Q: A tyrosine on one helix of this target, a YlbF family regulator, touches both chains of an antibody Fv in the starting model.

The target sequence is: MNKIQECVEKLLEVIREDSAYQRYLACEEKLKSNPELKKQIDEFRVAVFHMNNDDTQGDLYDITDEVENRYESLRKVPEVNAYLEAELDVCRMLQQVQSQFRNGIDLNIPNV

The starting Fv is: VH: QITLKESGPTLVKPTQTLTLTCTFSGFSDYFSGVQFSWIRQPPGKALEWLASIDYIEEENYNPSLKSRLTVTKDTSKNQVVLTMTNMDPVDTATYYCARVVRNVFLYWGQGTLVTVSS VL: DIQMTQSPSSLSTSVGDRVTITCRASQDTYNYQAWYQQKPGKAPKLLIYDTDKLVSGVASRFSGSGSGTDFTFTISSLQPEDVATYFCQQYYDNLWTFGQGTKLEIK

A model of the two together, with the target as the first chain:
Amino acid sequence: MNKIQECVEKLLEVIREDSAYQRYLACEEKLKSNPELKKQIDEFRVAVFHMNNDDTQGDLYDITDEVENRYESLRKVPEVNAYLEAELDVCRMLQQVQSQFRNGIDLNIPNV
Amino acid sequence: QITLKESGPTLVKPTQTLTLTCTFSGFSDYFSGVQFSWIRQPPGKALEWLASIDYIEEENYNPSLKSRLTVTKDTSKNQVVLTMTNMDPVDTATYYCARVVRNVFLYWGQGTLVTVSS
Amino acid sequence: DIQMTQSPSSLSTSVGDRVTITCRASQDTYNYQAWYQQKPGKAPKLLIYDTDKLVSGVASRFSGSGSGTDFTFTISSLQPEDVATYFCQQYYDNLWTFGQGTKLEIK
Repeated sequence: MNKIQECVEKLLEVIREDSAYQRYLACEEKLKSNPELKKQIDEFRVAVFHMNNDDTQGDLYDITDEVENRYESLRKVPEVNAYLEAELDVCRMLQQVQSQFRNGIDLNIPNV
Repeated sequence: QITLKESGPTLVKPTQTLTLTCTFSGFSDYFSGVQFSWIRQPPGKALEWLASIDYIEEENYNPSLKSRLTVTKDTSKNQVVLTMTNMDPVDTATYYCARVVRNVFLYWGQGTLVTVSS
Repeated sequence: DIQMTQSPSSLSTSVGDRVTITCRASQDTYNYQAWYQQKPGKAPKLLIYDTDKLVSGVASRFSGSGSGTDFTFTISSLQPEDVATYFCQQYYDNLWTFGQGTKLEIK
């Protein structure tokens, strides 16, 4: 294993032990015991993806209002809140790591 | 019902720091993958985009104003906050917050007029 | 940085007339271009996005066309309630730039 691979494995160990990741895993484990709630979260995440990204769907106002109205009650469920907040914390941590890699190494690549 | 509302001081002295708050309701920022923008409009003049913040709190700034701007979010209070340093009379404008959907400003607050004068 | 140049800066015409407003981008926008209507004392309202897509609730007399750098906003038959200022906007590459606006009035 080369030195870069060794450092990456050590970084993964630190991330896996981080409190943000541990909270995410605990939330995910709780959702496994409630598969109907997990299904509703997954359906909401798919609806959000289409709301934000799909150019071939209907009117922006109609789509946005429908998604927000349909899932209003789901977003207020404490277990859903805890899961999604924990996921956000992990995403922020991973994004900061990615940013440090990009900013720490200069590649003189032309922008075209 | 999706709503946004700007609040903050209506009068600021030159060199002071402006802090504006956008309070939103009818949606959750992270859960709906929401992006917010701040836009201003001097009286009788064109709209000018200032800053944006997305659901994972990545920030984006108008390059001409970047050194003076900070955008942050408080998800627990349903608030987006704009800070603009070193205010000058030329910064007198109506300031809007907006929800961005597919990169267009779909939902706007009513706006708040900020006057910068001695 | 993509600049948007909008023409004319003001326009006065009669009810029932066709209105045409143009907007030119300094660089290719890849058709990520929109039109907003703003009435006095109000926030802007999106009418058209992605060059030619009308949002729900916008009258069919409004249309957008063009591609790349040249865009046109048309009101086929001007109505009294269309008195407003109209702004073009580009939104390519996470930067938002507005035209200077066109103030539309009725004679």

How do they fit together?

A: All structures and outcomes here are computed, and none has been checked by experiment. Numbering runs sequentially along each chain, with no antibody scheme; binder residues carry VH or VL, and the rest are the target's.

That tyrosine is Y61, which meets VH L106 and VH Y107 in CDR-H3 and VL V55 in CDR-L2. CDR-H1 lies against F44, E68 and L88, while CDR-H2 reaches R92 and Q95. Each step is compared with the baseline, the best design so far, and its swaps carry forward only if it ranks higher.

Q: What comes of VH L106Y with VH Y107V?

A: The leucine rests on L60 and Y61, and the tyrosine lies against Y61 and T64 while hydrogen-bonding to D65. The pair ranks lower. VH Y106 reaches T64 and bonds to E68 but leaves L60, and VH V107 only grazes Y61. Thinner packing around L60 and Y61 may be the cost, though neither swap is isolated.

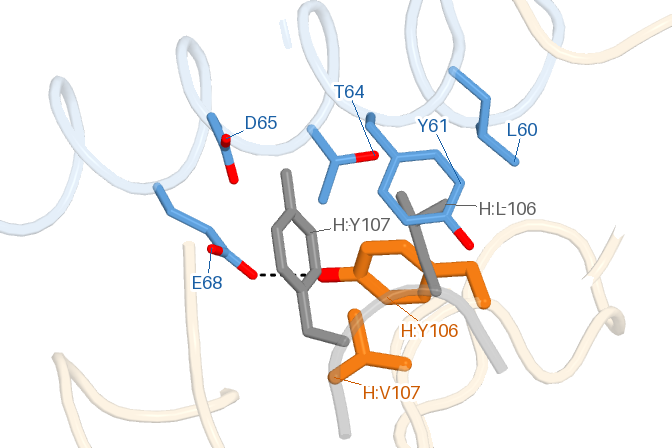
VH L106Y and VH Y107V, with old side chains in gray, new ones in orange, and target L60, Y61, T64, D65 and E68 in blue. The close-ups each come from a single predicted structure, whose polar contacts are dashed; the text goes by what most predictions agree on, which may be fewer bonds.

Q: VH I56 in CDR-H2 just brushes Q95. What does VH I56L do?

A: The rank stays about level, so isoleucine remains. Leucine settles against C91 and Q95, and VH E58 gains a salt bridge to target R102, but these added contacts bring no clear benefit.

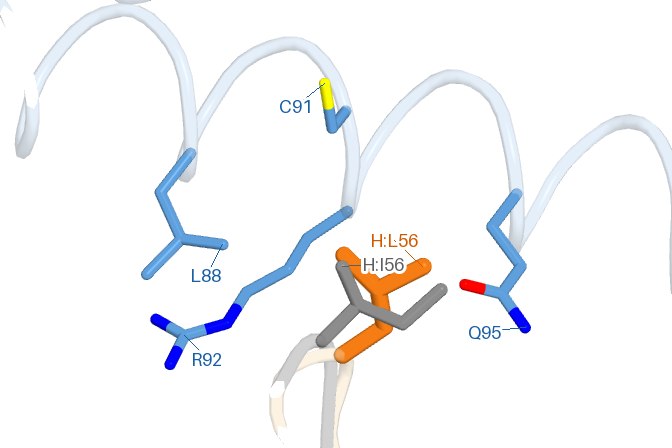
VH I56L beside target L88, C91, R92 and Q95.

Q: And VH G33L, where the CDR-H1 glycine bonds to N52 through its backbone?

A: It ranks far lower. Leucine contacts F44, Y71 and L88, but the binder shifts, and VH F31 loses F44 and L84. There is probably too little room for a large side chain in the original pose.

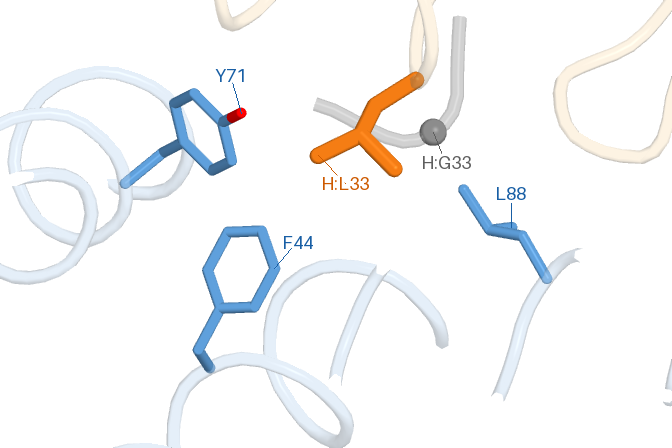
VH G33L near target F44, Y71 and L88, with the old binder laid onto the new pose.

Q: What about VH G33E with VH E58Q, replacing that glycine and a CDR-H2 glutamate that hydrogen-bonds to Q95?

A: This step is predicted to weaken binding greatly. No reliable pose emerges, so there are no new contacts to interpret. Crowding at VH position 33 would fit the leucine result, although the other swap may contribute.

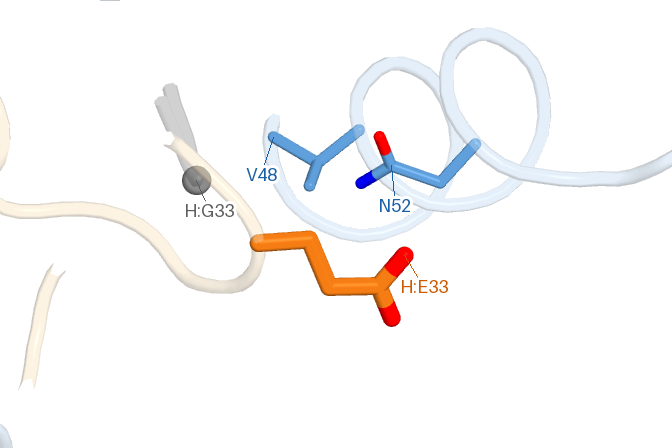
VH G33E with target V48 and N52.

Q: VH Y30 in CDR-H1 leans on L84 and L88 and hydrogen-bonds to E87. How does VH Y30D fare?

A: It ranks higher and becomes the baseline. Aspartate takes different partners, forming a salt bridge with R75 and bonding to Y71 through both side chain and backbone. Nearby, VH F31 gains V48 and V67, and the VH S28 backbone bonds to E68, although VH S32 loses its bond there. A short acid seems to suit the hydroxyl and positive charge of Y71 and R75, letting the loop seat better.

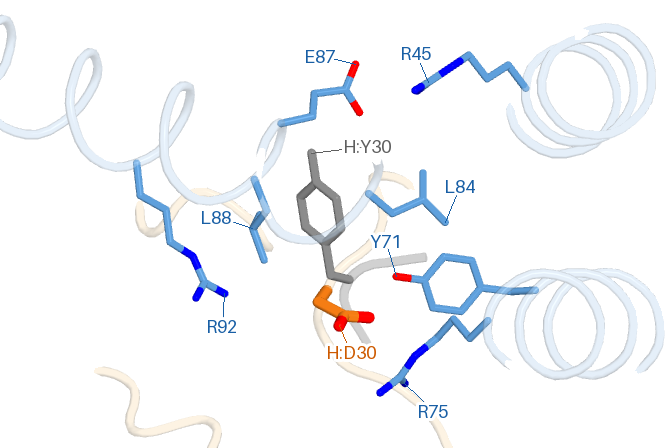
VH Y30D among target Y71, R75, L84, E87 and L88.

Q: In CDR-L2, VL K53 touches D55, and VL S56 contacts D59 with a backbone hydrogen bond. What follows from VL K53E plus VL S56D?

A: The design ranks far lower. VL E53 has no stable partner, and VL D56 puts its negative charge next to D59. Repulsion from this acidic target loop is the likely cause, though each swap's share is unknown.

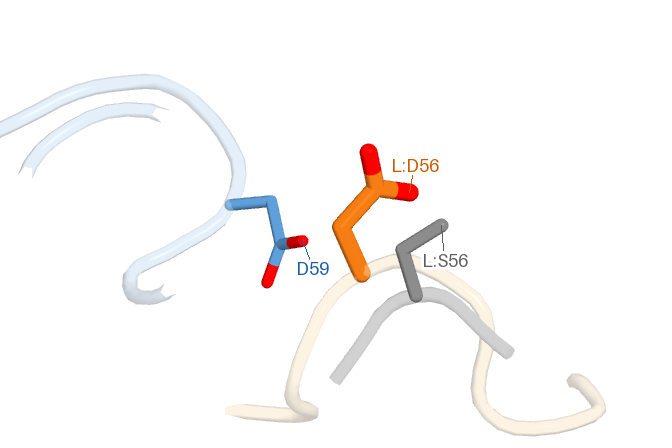
VL S56D next to target D59.

Q: VH Y107 now rests on Y61. What happens with VH Y107P?

A: Predicted binding weakens sharply, and the binder cannot be placed with confidence. Proline removes the aromatic ring and constrains the backbone, either of which could unsettle CDR-H3 against Y61.

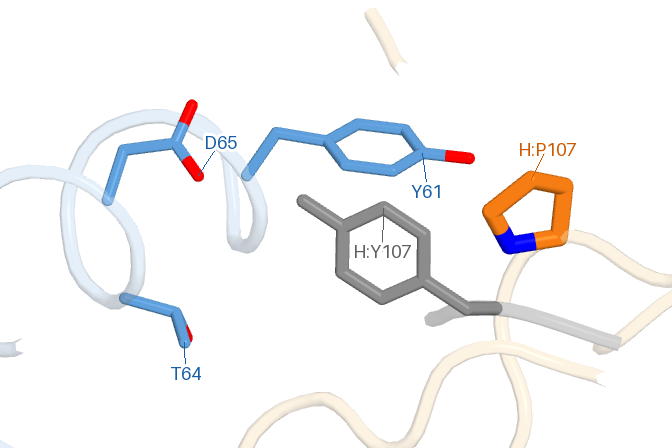
VH Y107P with target Y61, T64 and D65.

Q: Suppose VH E58D comes with VL S56A, where the old residues touch Q95 and D59 respectively?

A: There is little change in rank, and neither is kept. VH D58 hydrogen-bonds to Q95 and forms a salt bridge with target R102, with no evident payoff. VL A56 retains the bond to D59, which uses the backbone and so presumably needs no serine hydroxyl.

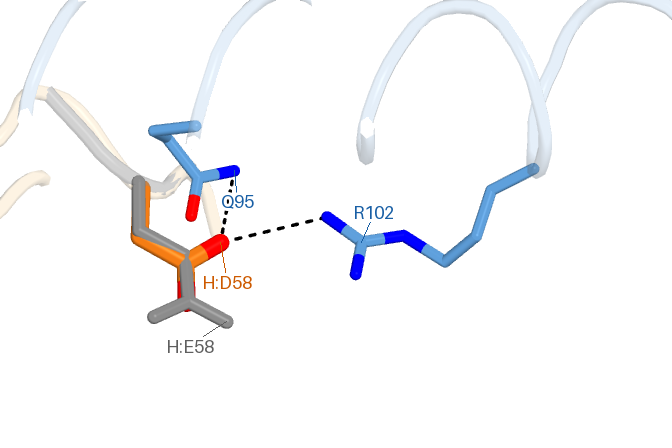
VH E58D beside target Q95 and R102.

Q: How about VH D29E with VH I56S? The aspartate grazes R92, and the isoleucine now sits against C91.

A: Together they rank lower. VH E29 gains a salt bridge to R92, while VH S56 contacts Q95 in place of C91. The VH D30 backbone bond to Y71 disappears, as does a bond from framework VH T75 to R92. Lost nonpolar packing or a disturbed CDR-H1 may outweigh the new charge pair.

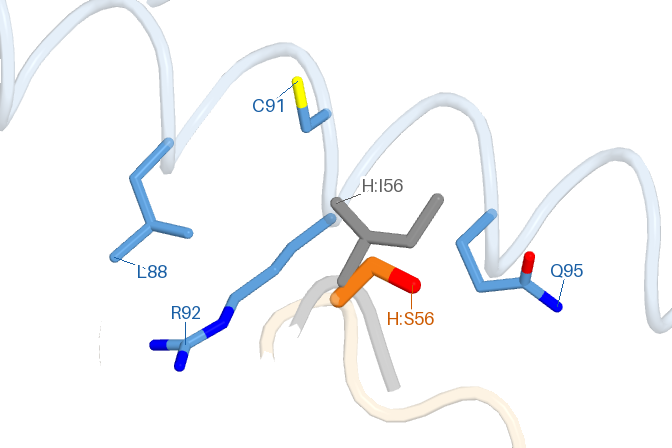
VH I56S near target L88, C91, R92 and Q95.

Q: What does VH D30M do to the position that engages Y71 and R75?

A: It is predicted to weaken binding, so aspartate stays. Methionine lies against E85 and L88, giving up the hydrogen bonds and salt bridge. Like the original tyrosine, it suggests that bulk near L88 is worth less than polar contacts with Y71 and R75.

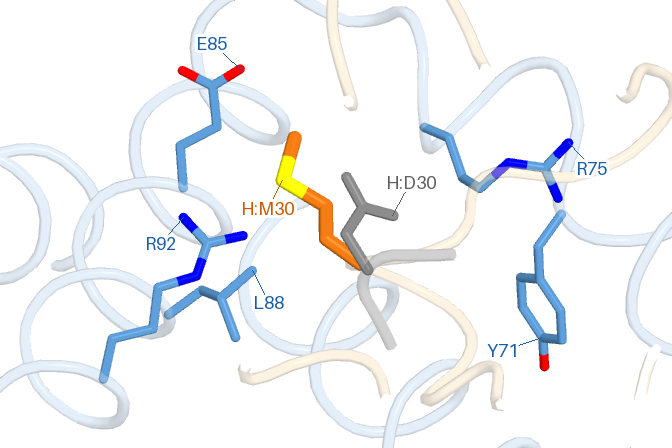
VH D30M among target Y71, R75, E85 and L88.

Q: And VH I56L on this baseline, with the isoleucine touching C91?

A: The rank is essentially unchanged, and the swap is left behind. Leucine keeps C91 and adds R92, while VH T75 loses its bond to R92. The two similar nonpolar side chains appear interchangeable here.

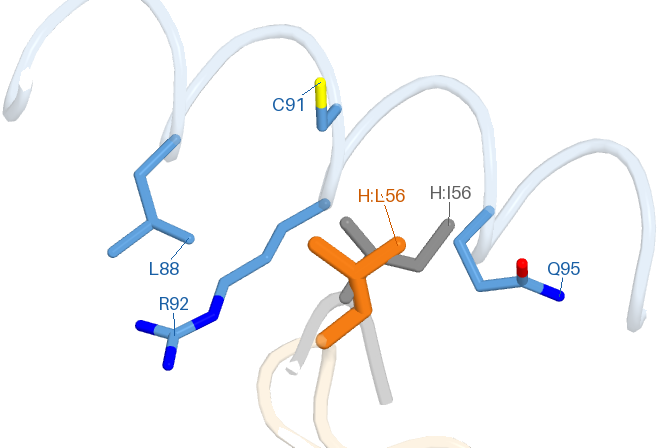
VH I56L with target L88, C91, R92 and Q95.

Q: VH S32 in CDR-H1 makes a backbone hydrogen bond to N52. What is the effect of VH S32E?

A: It ranks about the same, leaving serine in place. Glutamate lies against V48 and the N52 bond is gone, so one contact may roughly offset the other.

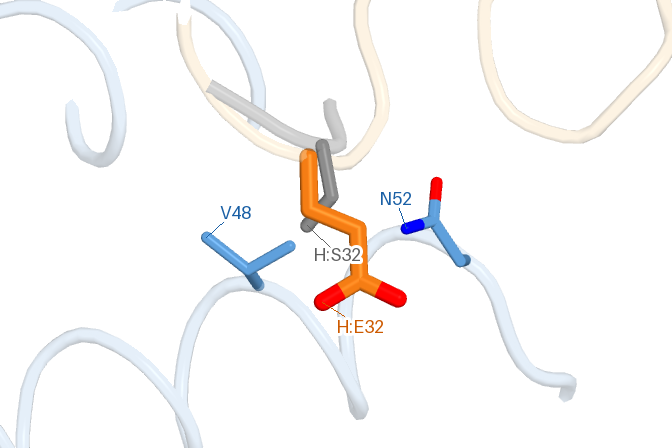
VH S32E beside target V48 and N52.

Q: What of VH G33F with VL K53N? The glycine lightly touches V48, M51 and N52, and the lysine contacts D55.

A: That design ranks far lower. Phenylalanine meets F44, V48, M51, V67, E68 and Y71, yet its neighbours suffer: VH F31 loses V67, and the backbone bonds from VH D30 to Y71 and VH S32 to N52 break. VL N53 finds no lasting contact and may share the blame. Still, every replacement of this glycine accompanies a large drop, suggesting that the loop needs its small size or flexibility.

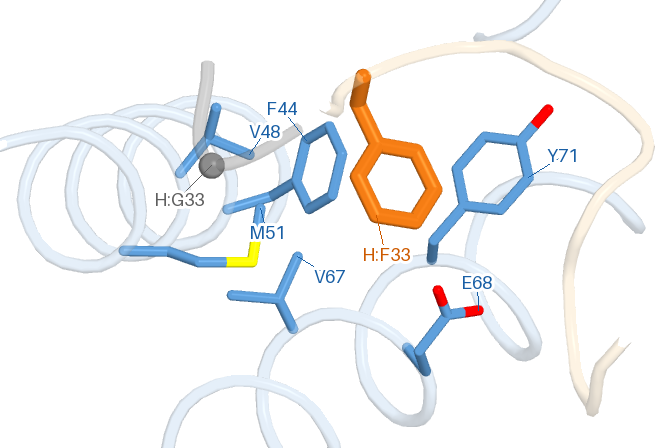
VH G33F near target F44, V48, M51, V67, E68 and Y71, with the old binder laid onto the new pose.

Q: VH E58 rests against Q95. Does VH E58H matter?

A: Hardly at all in rank, so the baseline holds. Histidine touches Q95 too, which suggests that this contact does not require a negative charge.

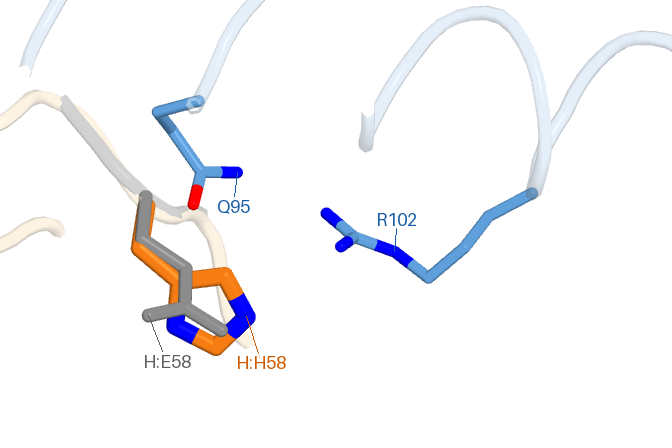
VH E58H next to target Q95 and R102.

Q: VH E57 in CDR-H2 lies along R92 and forms a salt bridge with it, while VH V104 in CDR-H3 skims L60. How do VH E57A and VH V104T do?

A: They are predicted to weaken binding. Alanine leaves R92 and only brushes Q95, while threonine skims L60 as before. The backbone bonds from VH S28 to E68 and VH D30 to Y71 also go. Losing contact with R92 is a plausible cause, but the threonine cannot be ruled out.

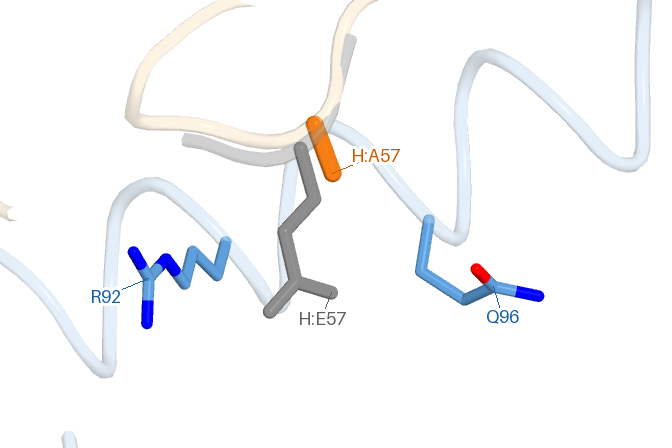
VH E57A with target R92 and Q96.

Q: VH L106 contacts L60 and Y61, with a backbone bond to Y61. How does VH L106W compare?

A: It ranks far lower. Tryptophan still touches both residues, but the backbone bond breaks and the pose moves. VH V101 loses L60, and VH R102 loses its bond to the M51 backbone. As with tyrosine here, the ring may be too bulky.

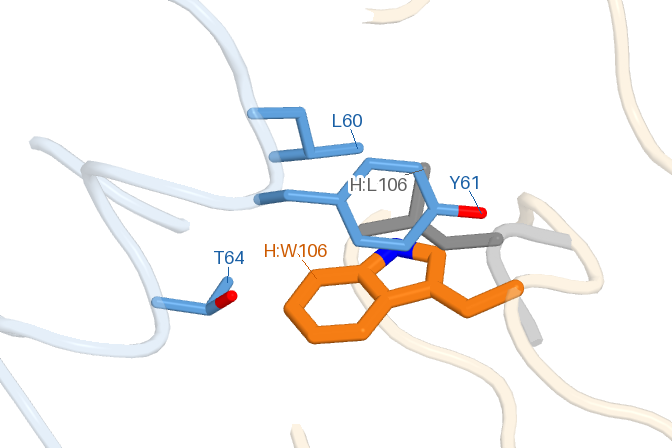
VH L106W near target L60, Y61 and T64.

Q: What if the glutamates touching R92 and Q95 change together, as VH E57D and VH E58I?

A: The result ranks lower. Aspartate keeps the charge but scarcely reaches R92, and isoleucine maintains contact with Q95. Since aspartate and histidine are tolerated at VH position 58, the shorter reach at VH position 57 is the likelier explanation, though unproven.

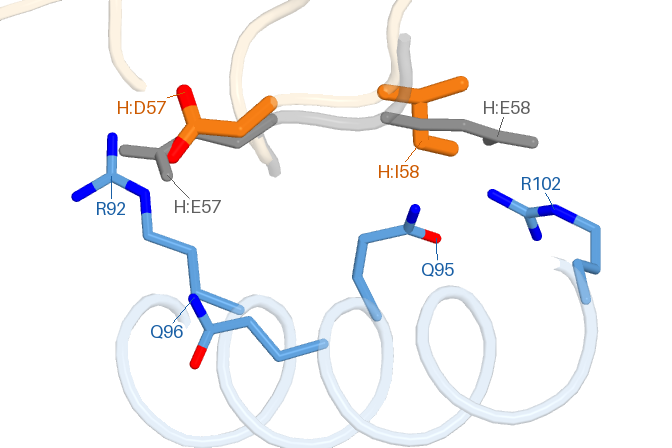
VH E57D and VH E58I beside target R92, Q95, Q96 and R102.

Q: And VH E57L with VL V55T, changing the glutamate paired with R92 and the valine against Y61?

A: This step ranks higher, and both swaps are kept. Leucine lies against R92 without a salt bridge, threonine stays on Y61, and VH T75 loses its bond to R92. Packing along the arginine may matter more than pairing with its charge, but the contacts do not clearly explain the gain, and neither swap can be credited alone.

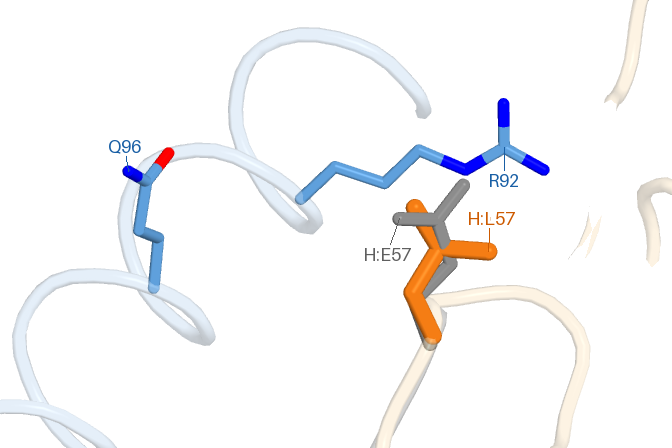
VH E57L with target R92 and Q96.

Q: Which design comes out best overall?

A: The one carrying VH Y30D, VH E57L and VL V55T, which ranks far higher than the start and has a confidently predicted interface.

Its sequence is: VH: QITLKESGPTLVKPTQTLTLTCTFSGFSDDFSGVQFSWIRQPPGKALEWLASIDYILEENYNPSLKSRLTVTKDTSKNQVVLTMTNMDPVDTATYYCARVVRNVFLYWGQGTLVTVSS VL: DIQMTQSPSSLSTSVGDRVTITCRASQDTYNYQAWYQQKPGKAPKLLIYDTDKLTSGVASRFSGSGSGTDFTFTISSLQPEDVATYFCQQYYDNLWTFGQGTKLEIK

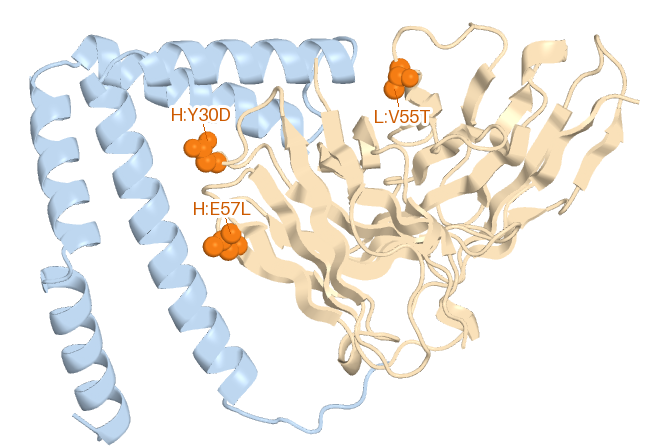
The whole final complex, with the target pale blue, the binder pale orange and side chains that differ from the start as orange spheres.

Q: So what does this target want from a binder?

A: In CDR-H1, the predictions favor a short acid at VH position 30 for Y71 and R75, and glycine at VH position 33, with the ring of VH F31 lying against F44, V48 and V67. Around L60 and Y61, they favor leucine at VH position 106 and tyrosine at VH position 107, supported by VL Y49 and VL T55. A small neutral residue at VL position 56 preserves the backbone bond to D59.

In CDR-H2, they favor isoleucine or leucine at VH position 56 against C91, and a side chain at VH position 57 that can lie along R92, while VH position 58 is permissive. They argue against added acids facing D55 and D59, proline at VH position 107, and extra bulk at VH positions 33 and 106, even when that bulk makes contacts of its own.